User: What surface does this 90-residue minibinder cover on its target, the osmotically inducible protein OsmC from Crenobacter?

Target: MIVATPEPGGWRTRLDNGRDTARADTGPGGEGFSPHELLEAALASCMSMTVRMVAERRGIALADVTVRVWLDRCHPGAPVYDYEVALSGALSAIERRVLLAAAARCPVRRTLDATATFREHDAGPG

Starting binder: PPPPSPNLSPAARQYNRDVVRFLRNFIRVFGPEARRRLTSRAARRRFRRLRRRLRAFIRRIVEEGEEVDEEELAELIEEQLDLDELLIEF

A model of the two together, with the target as the first chain:
Amino acid sequence: MIVATPEPGGWRTRLDNGRDTARADTGPGGEGFSPHELLEAALASCMSMTVRMVAERRGIALADVTVRVWLDRCHPGAPVYDYEVALSGALSAIERRVLLAAAARCPVRRTLDATATFREHDAGPG
Amino acid sequence: PPPPSPNLSPAARQYNRDVVRFLRNFIRVFGPEARRRLTSRAARRRFRRLRRRLRAFIRRIVEEGEEVDEEELAELIEEQLDLDELLIEF
Repeated sequence: MIVATPEPGGWRTRLDNGRDTARADTGPGGEGFSPHELLEAALASCMSMTVRMVAERRGIALADVTVRVWLDRCHPGAPVYDYEVALSGALSAIERRVLLAAAARCPVRRTLDATATFREHDAGPG
Repeated sequence: PPPPSPNLSPAARQYNRDVVRFLRNFIRVFGPEARRRLTSRAARRRFRRLRRRLRAFIRRIVEEGEEVDEEELAELIEEQLDLDELLIEF
């Protein structure tokens, strides 16, 4: 669960999951990730971690992975997540193929591709 | 080393060796983790079925000198990744 609370002054917002904190803010020039950048970060981090986990499980000599994600919202109701996965290391063709396939199947991508339901709950007393 | 197919180029033979090594590594590494972490009977049956298919696929390349069937390889890769997803918790 994430709890979002305002920080004093401006639009900075503290995000807390009970273990760690992050900062959100408005777009360019803010002191934190914008809400849409948090969507890009969720996908990018998921792809990066998935690639690294699969590489480890198979003994693939992956030296580094870089994932770039940008969310295109030009068409309302039809967002596009463009992404690039850059792999470095002494990778065979099959190893590269499998790691790219793993990135494309990361759990957050599946979540973002699904139809969501939004349910409001009454905060109630306290 | 497996007997080479007389109809394969040096690059194709290297590709076959890389594929075989990759699939053998999956069987070796994923198996112990699967035993510890795949708690459902259905998931364990999926792993055992996949392992049998992988061994048969490897045997056809190594012992029978067949070319890599790319459609079958793609299916096997997808099934491997499906099992990886059962172990990912984010």

Reply: It covers a mostly helical surface, where the target's nonpolar M49, M53, I94 and V98 lie among the arginines R57, R58, R97, R105 and R110. The binder meets it with helices 1 and 3 and its tail loop. All structures and outcomes here are computed predictions, plausible but unconfirmed by measurement.

User: Call the best design so far the parent. Does binding survive L73→K and F90→Y intact?

Reply: No, it is predicted to weaken. In the tail, Y90 keeps the phenylalanine's contacts with target C46, M49 and M53, reaches P107 and hydrogen-bonds to T50. But on helix 3, a leucine that grazes target R97 becomes a like-charged lysine, and binder E70 loses its salt bridge to that arginine. Repulsion may outweigh the tail's gains.

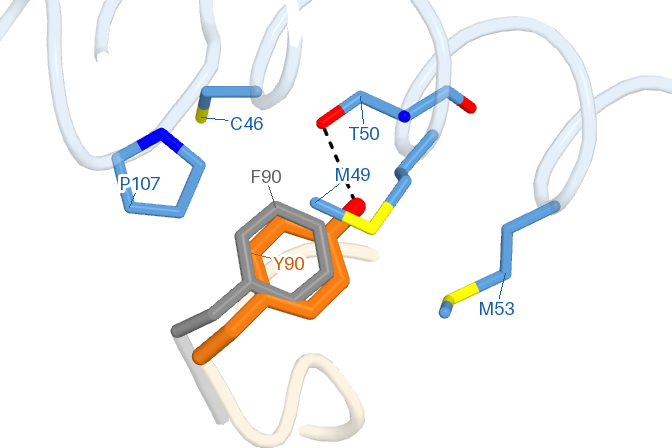
F90→Y beside target C46, M49, T50, M53 and P107, with the old side chain gray, the new one orange and target residues blue. Each close-up shows one of several predicted models, with close polar atoms joined by dashes; the text goes by what most predictions agree on, which may be fewer bonds.

User: If V19→F, F22→V, I77→K and E85→W were the only differences from the parent, would binding remain the same?

Reply: No, it would be expected to fall sharply. In the parent, V19, F22 and I77 cover the target's I94 and V98 patch, while E85 pairs with target R105 and R110. The variant cannot be placed reliably, so no single swap can be blamed.

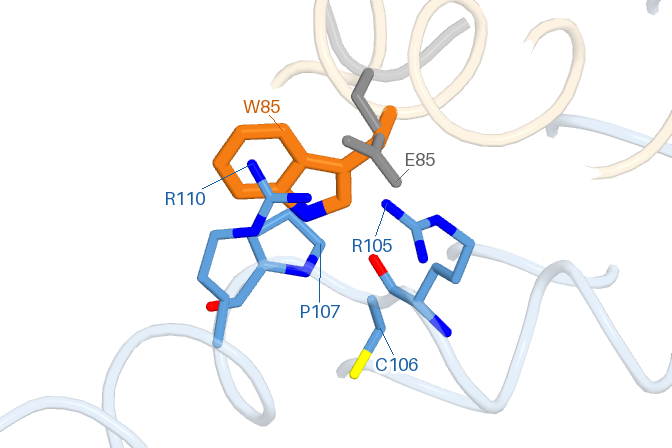
E85→W near target R105, P107 and R110.

User: Does L81→Y leave binding intact?

Reply: Yes, and it improves predicted binding. On helix 3, leucine rests against target A101, A102 and R105. Tyrosine keeps those contacts, extends to target V98 and hydrogen-bonds to its backbone. The ring probably fills the site better while its hydroxyl anchors it. This variant becomes the parent.

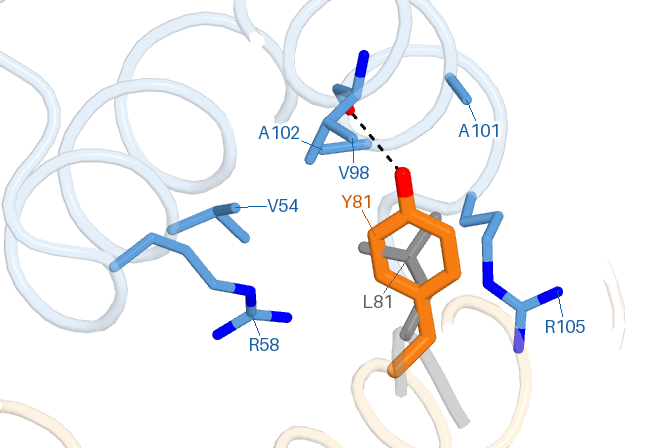
L81→Y among target V98, A101, A102 and R105.

User: Does binding survive V29→Q and Y81→V intact?

Reply: No, it weakens greatly in the model. V81 still touches target A101 and A102 but gives up R105 and V98, including the backbone hydrogen bond. On helix 1, Q29 only brushes target R57 and R58, where valine sits snugly. Both losses may matter.

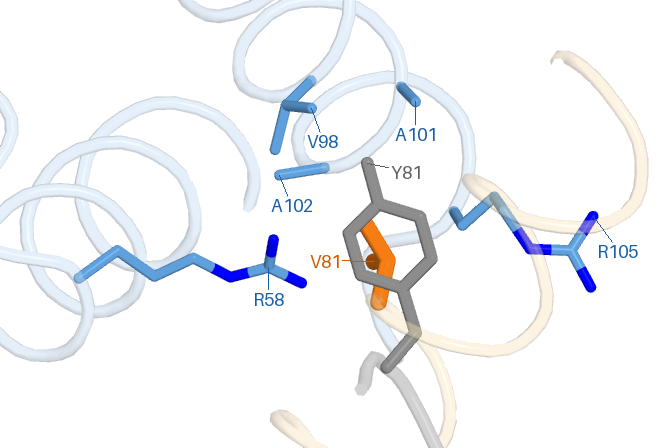
Y81→V facing target V98, A101, A102 and R105.

User: With only Q80→L and Y81→F, would binding stay the same?

Reply: No, predicted binding would drop steeply, with no dependable arrangement of the complex. These helix 3 swaps remove the groups that hydrogen-bond to target R58 and the V98 backbone. That suggests the polar groups matter, though this trial cannot separate them.

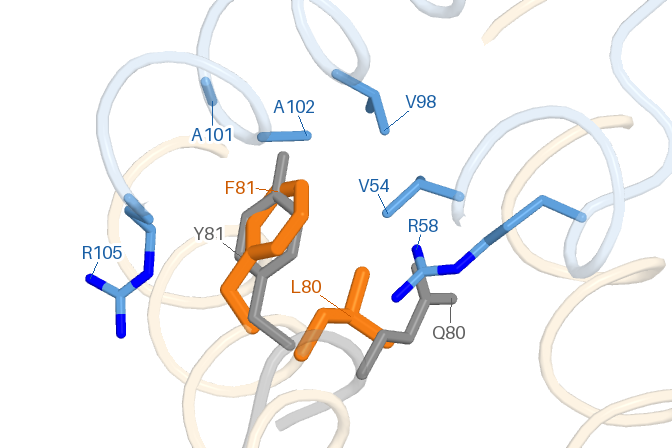
Y81→F and Q80→L near target R58, V98 and R105.

User: Do N25→L, E78→Y, E85→K and L87→Y leave binding intact?

Reply: No, they severely impair modelled binding, and the binder's position becomes uncertain. In the parent, N25 skims target R58 and G59, L87 leans on target R57, and E78 and E85 form salt bridges with target R105. Removing one negative charge and reversing the other plausibly does much of the harm.

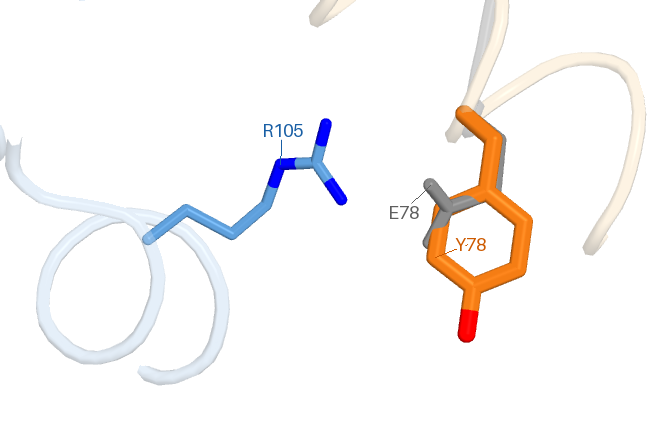
E78→Y beside target R105, with the variant laid onto the parent's pose.

User: Does binding survive F22→Y and F30→S intact?

Reply: No, it is predicted to weaken greatly. On helix 1, Y22 keeps contact with target R58, I94 and V98, loses I60 and adds a hydrogen bond to R58. The small S30 loses the phenylalanine's contact with target R57, and binder V29 slips off that arginine too. Uncovering R57 is a possible cause.

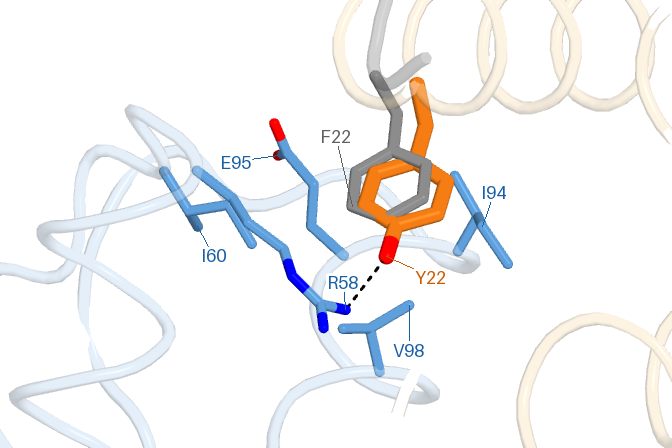
F22→Y among target R58, I60, I94 and V98.

User: If D18→S, F22→P, F30→Y and R37→K were the only differences, would binding remain the same?

Reply: No, a large decrease is predicted, without a trustworthy bound structure. In the parent, D18 touches target S92, F30 and R37 lie by target R57, and F22 spans target R58, I60, I94 and V98. Proline removes that last ring and may distort helix 1, although the other swaps could contribute.

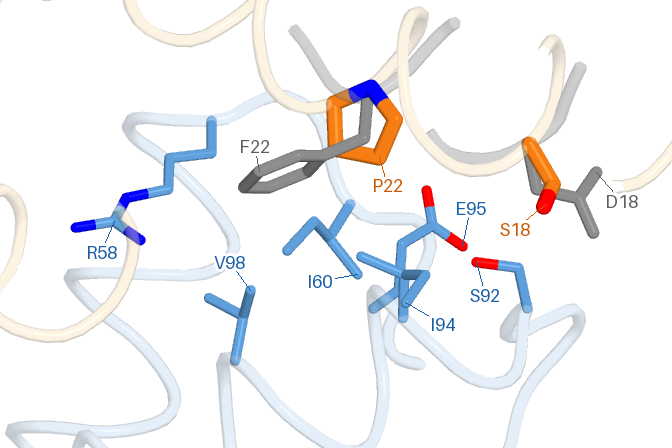
F22→P and D18→S near target R58, S92, I94 and V98.

User: Does F30→M alone leave binding intact?

Reply: No, it badly impairs predicted binding, and no clear docking emerges. F30 lies against target R57, and a flat aromatic face suits an arginine side chain. Flexible methionine apparently cannot stand in for it, which also fits the earlier trial with serine.

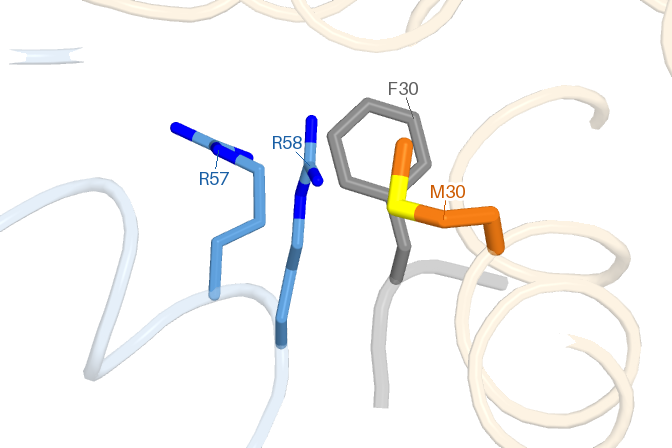
F30→M beside target R57 and R58.

User: Does binding survive F22→Y and D82→E intact?

Reply: Yes, and it is predicted to improve. Y22 retains the contacts with target R58, I60, I94 and V98 and adds a hydrogen bond to R58, while binder Q80 loses its own. On helix 3, E82 only grazes target R105, where aspartate forms a salt bridge. Tyrosine seems the likelier contributor, which would point to F30→S in the earlier pairing, but neither is isolated. Y22 and E82 carry forward.

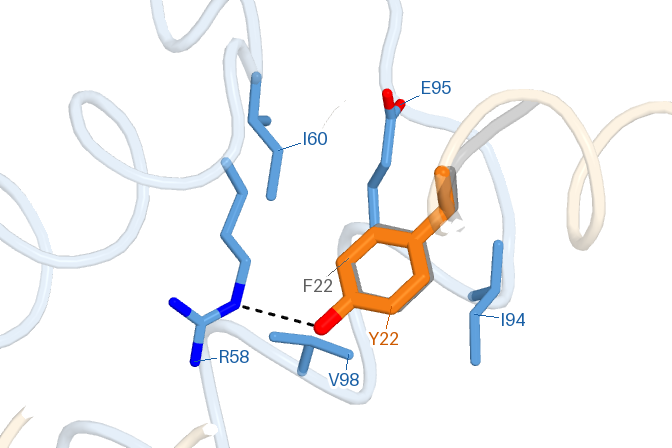
F22→Y with target R58, I60, I94 and V98.

User: With just Y15→E and V29→E, would binding stay the same?

Reply: No, computed binding would fall a long way. E15 loses the tyrosine's faint contact with target R97, and E29 hardly meets target R57, which valine lies against. Binder F30 also leaves R57. Neither glutamate forms a salt bridge, so negative charge near arginines does not seem sufficient.

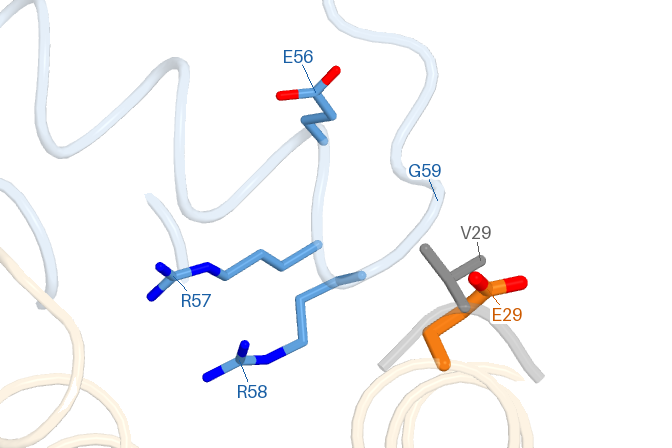
V29→E near target E56, R57, R58 and G59.

User: Do A12→E, Y15→W, L76→M and E89→D leave binding intact?

Reply: Yes, and they improve it in the model. On helix 1, W15 settles against target A93 and I94, whereas tyrosine merely brushes R97. The other positions have no lasting target contact before or after. Wider nonpolar coverage is a reasonable but unproven explanation, and all four swaps join the parent.

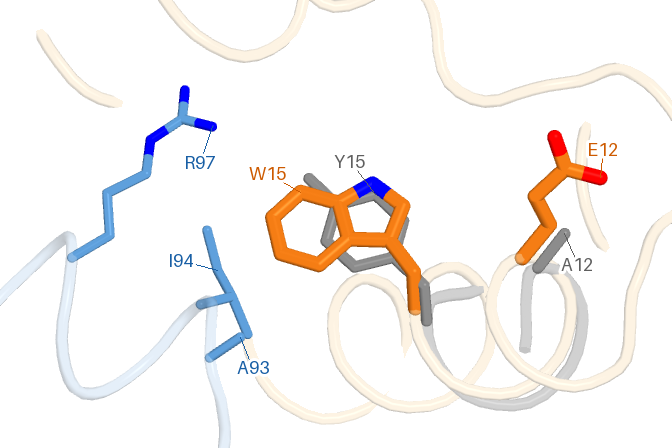
Y15→W and A12→E with target A93, I94 and R97.

User: Does binding survive F26→I and E70→L intact?

Reply: No, it is expected to weaken drastically, and the binder has no reliable placement. The swaps remove a helix 1 ring lying against target R58 and a helix 3 charge paired with target R97. Either loss could be responsible.

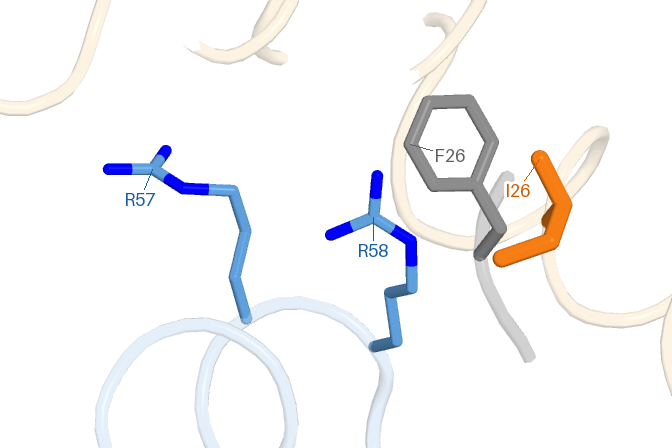
F26→I beside target R57 and R58.

User: If N25→W and L87→W were the only differences, would binding remain the same?

Reply: No, it would be predicted to decrease greatly. In the parent, N25 only skirts target R58 and G59, while L87 touches target R57 and makes a backbone hydrogen bond with it. Tryptophans may crowd this region, but the complex is too uncertain to show that.

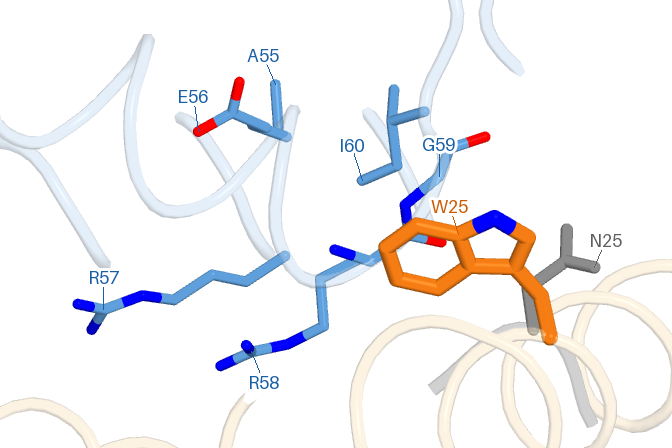
N25→W near target R57, R58 and G59, with the variant laid onto the parent's pose.

User: Do V29→Y and E33→L leave binding intact?

Reply: Yes, and predicted binding improves. On helix 1, Y29 extends the valine's contact with target R57 to R58 and G59. L33 gives up a salt bridge to target R57 but still lies against it, while binder L87 no longer does. Broader coverage may more than repay the lost charge pair. Both swaps are kept.

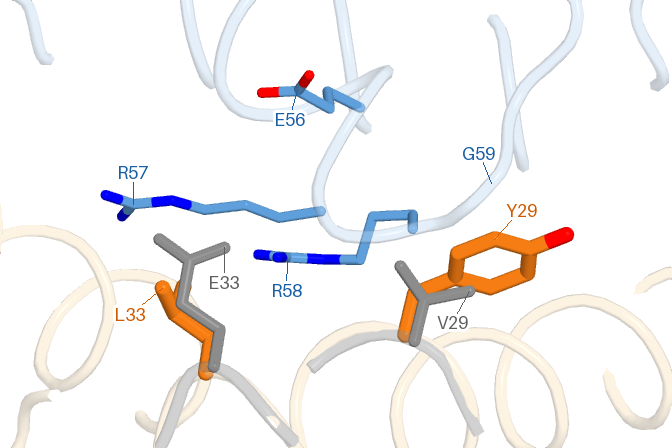
V29→Y and E33→L along target E56, R57, R58 and G59.

User: Does binding survive Y29→F intact?

Reply: Yes, it is predicted to stay about the same. Phenylalanine covers target R57, R58 and G59 just as tyrosine does, suggesting that the hydroxyl adds little here. The parent keeps Y29.

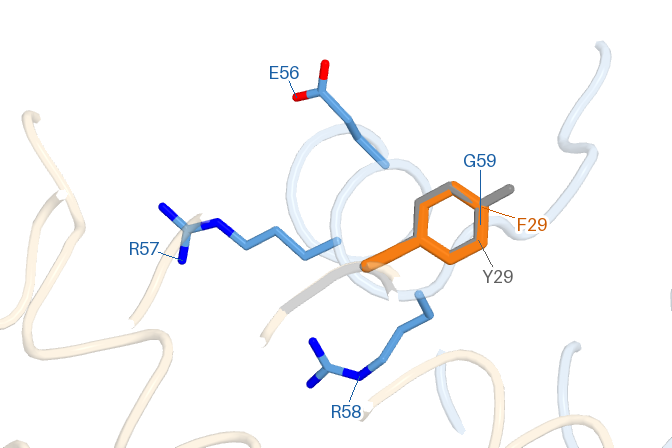
Y29→F beside target R57, R58 and G59.

User: With Q80→K as the only difference, would binding remain the same?

Reply: No, modelled binding would drop sharply, leaving no convincing bound position. Q80, on helix 3, makes only glancing contact with target R58 in this parent, so lost contact explains little. A positive lysine beside that arginine probably repels it.

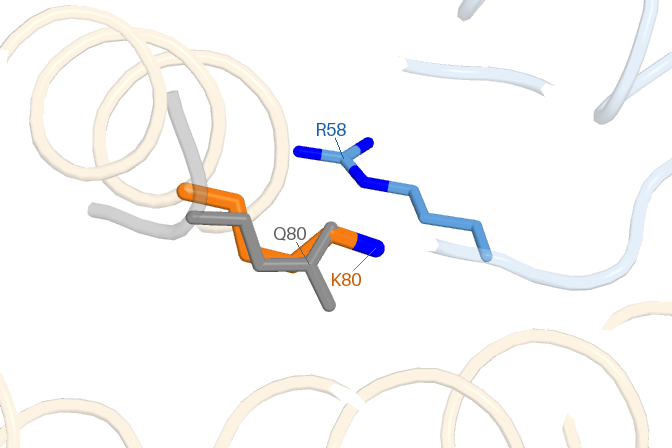
Q80→K next to target R58.

User: Do Y81→W, E85→P, L87→K and I88→Y leave binding intact?

Reply: No, they heavily impair predicted binding. W81 reaches target T50 but leaves V98 and A101. P85 loses the salt bridges to target R105 and R110 and may disturb helix 3. K87 loses the backbone hydrogen bond with target R57, and Y88 keeps target M53 but not P107. The damage is too widespread to assign to one swap.

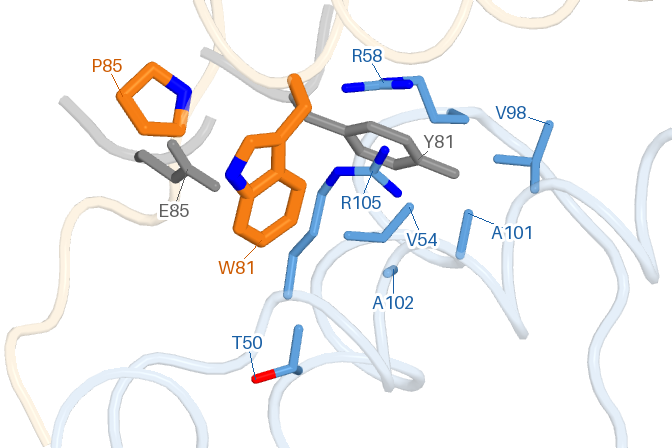
Y81→W and E85→P near target T50, V98, A102 and R105.

User: Does binding survive Y81→V and D84→E intact?

Reply: No, the prediction is much weaker binding. V81 keeps target A101, A102 and R105 but no longer reaches V98 or its backbone. Further along helix 3, E84 keeps the salt bridge to target R58, shifts from M53 to V54 and loses the aspartate's salt bridge and backbone hydrogen bond with R57. Side-chain length may matter at both positions.

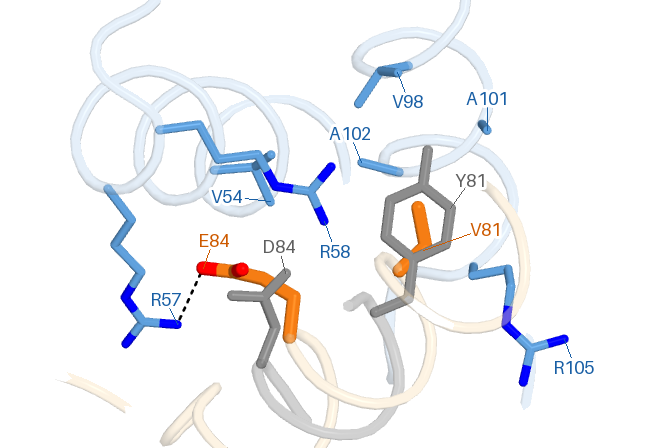
Y81→V and D84→E among target V54, R57, R58, V98 and R105.

User: Which design is best overall, and what does this target want from a binder?

Reply: The best is the parent carrying A12→E, Y15→W, F22→Y, V29→Y, E33→L, L76→M, L81→Y, D82→E and E89→D. It is predicted to bind far better than the start, with a confidently modelled interface.

Final binder: PPPPSPNLSPAERQWNRDVVRYLRNFIRYFGPLARRRLTSRAARRRFRRLRRRLRAFIRRIVEEGEEVDEEELAEMIEEQYELDELLIDF

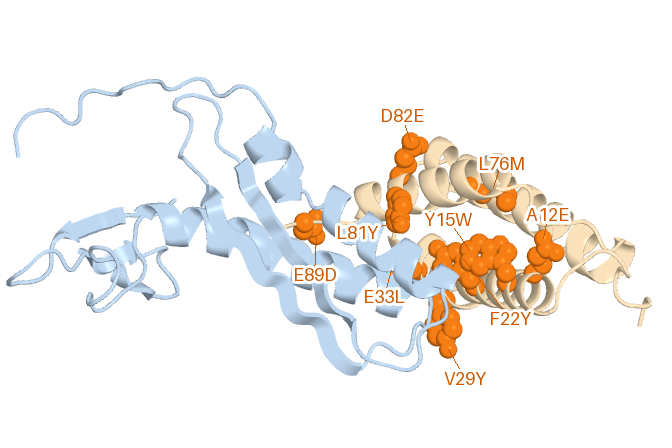
The whole final complex, with the target pale blue, the binder pale orange and side chains that differ from the start as orange spheres.

The predictions favor an aromatic face on binder helix 1: W15 against target A93 and I94, Y22 between target R58 and the I94 and V98 patch, and F26, Y29 and F30 along target R57 and R58. Single swaps support keeping phenylalanine at 30 and allow tyrosine or phenylalanine at 29. The other preferences rest on combined swaps.

On helix 3, they favor tyrosine at 81, where it combines nonpolar contact with a hydrogen bond to the target's V98 backbone. They also favor keeping acids that reach a partner: binder E70 with target R97, D84 with R57 and R58, E78 with R105, and E85 with R105 and R110. The binder's nonpolar I88 and F90 cover the area around target M53 and P107.

They weigh against lysine near the target's arginines, most clearly at binder position 80. Variants that strip rings from 22, 26, 30 or 81, put a polar, nonaromatic side chain at 29, or place proline in the contacting helices also fare poorly, though mostly alongside other swaps.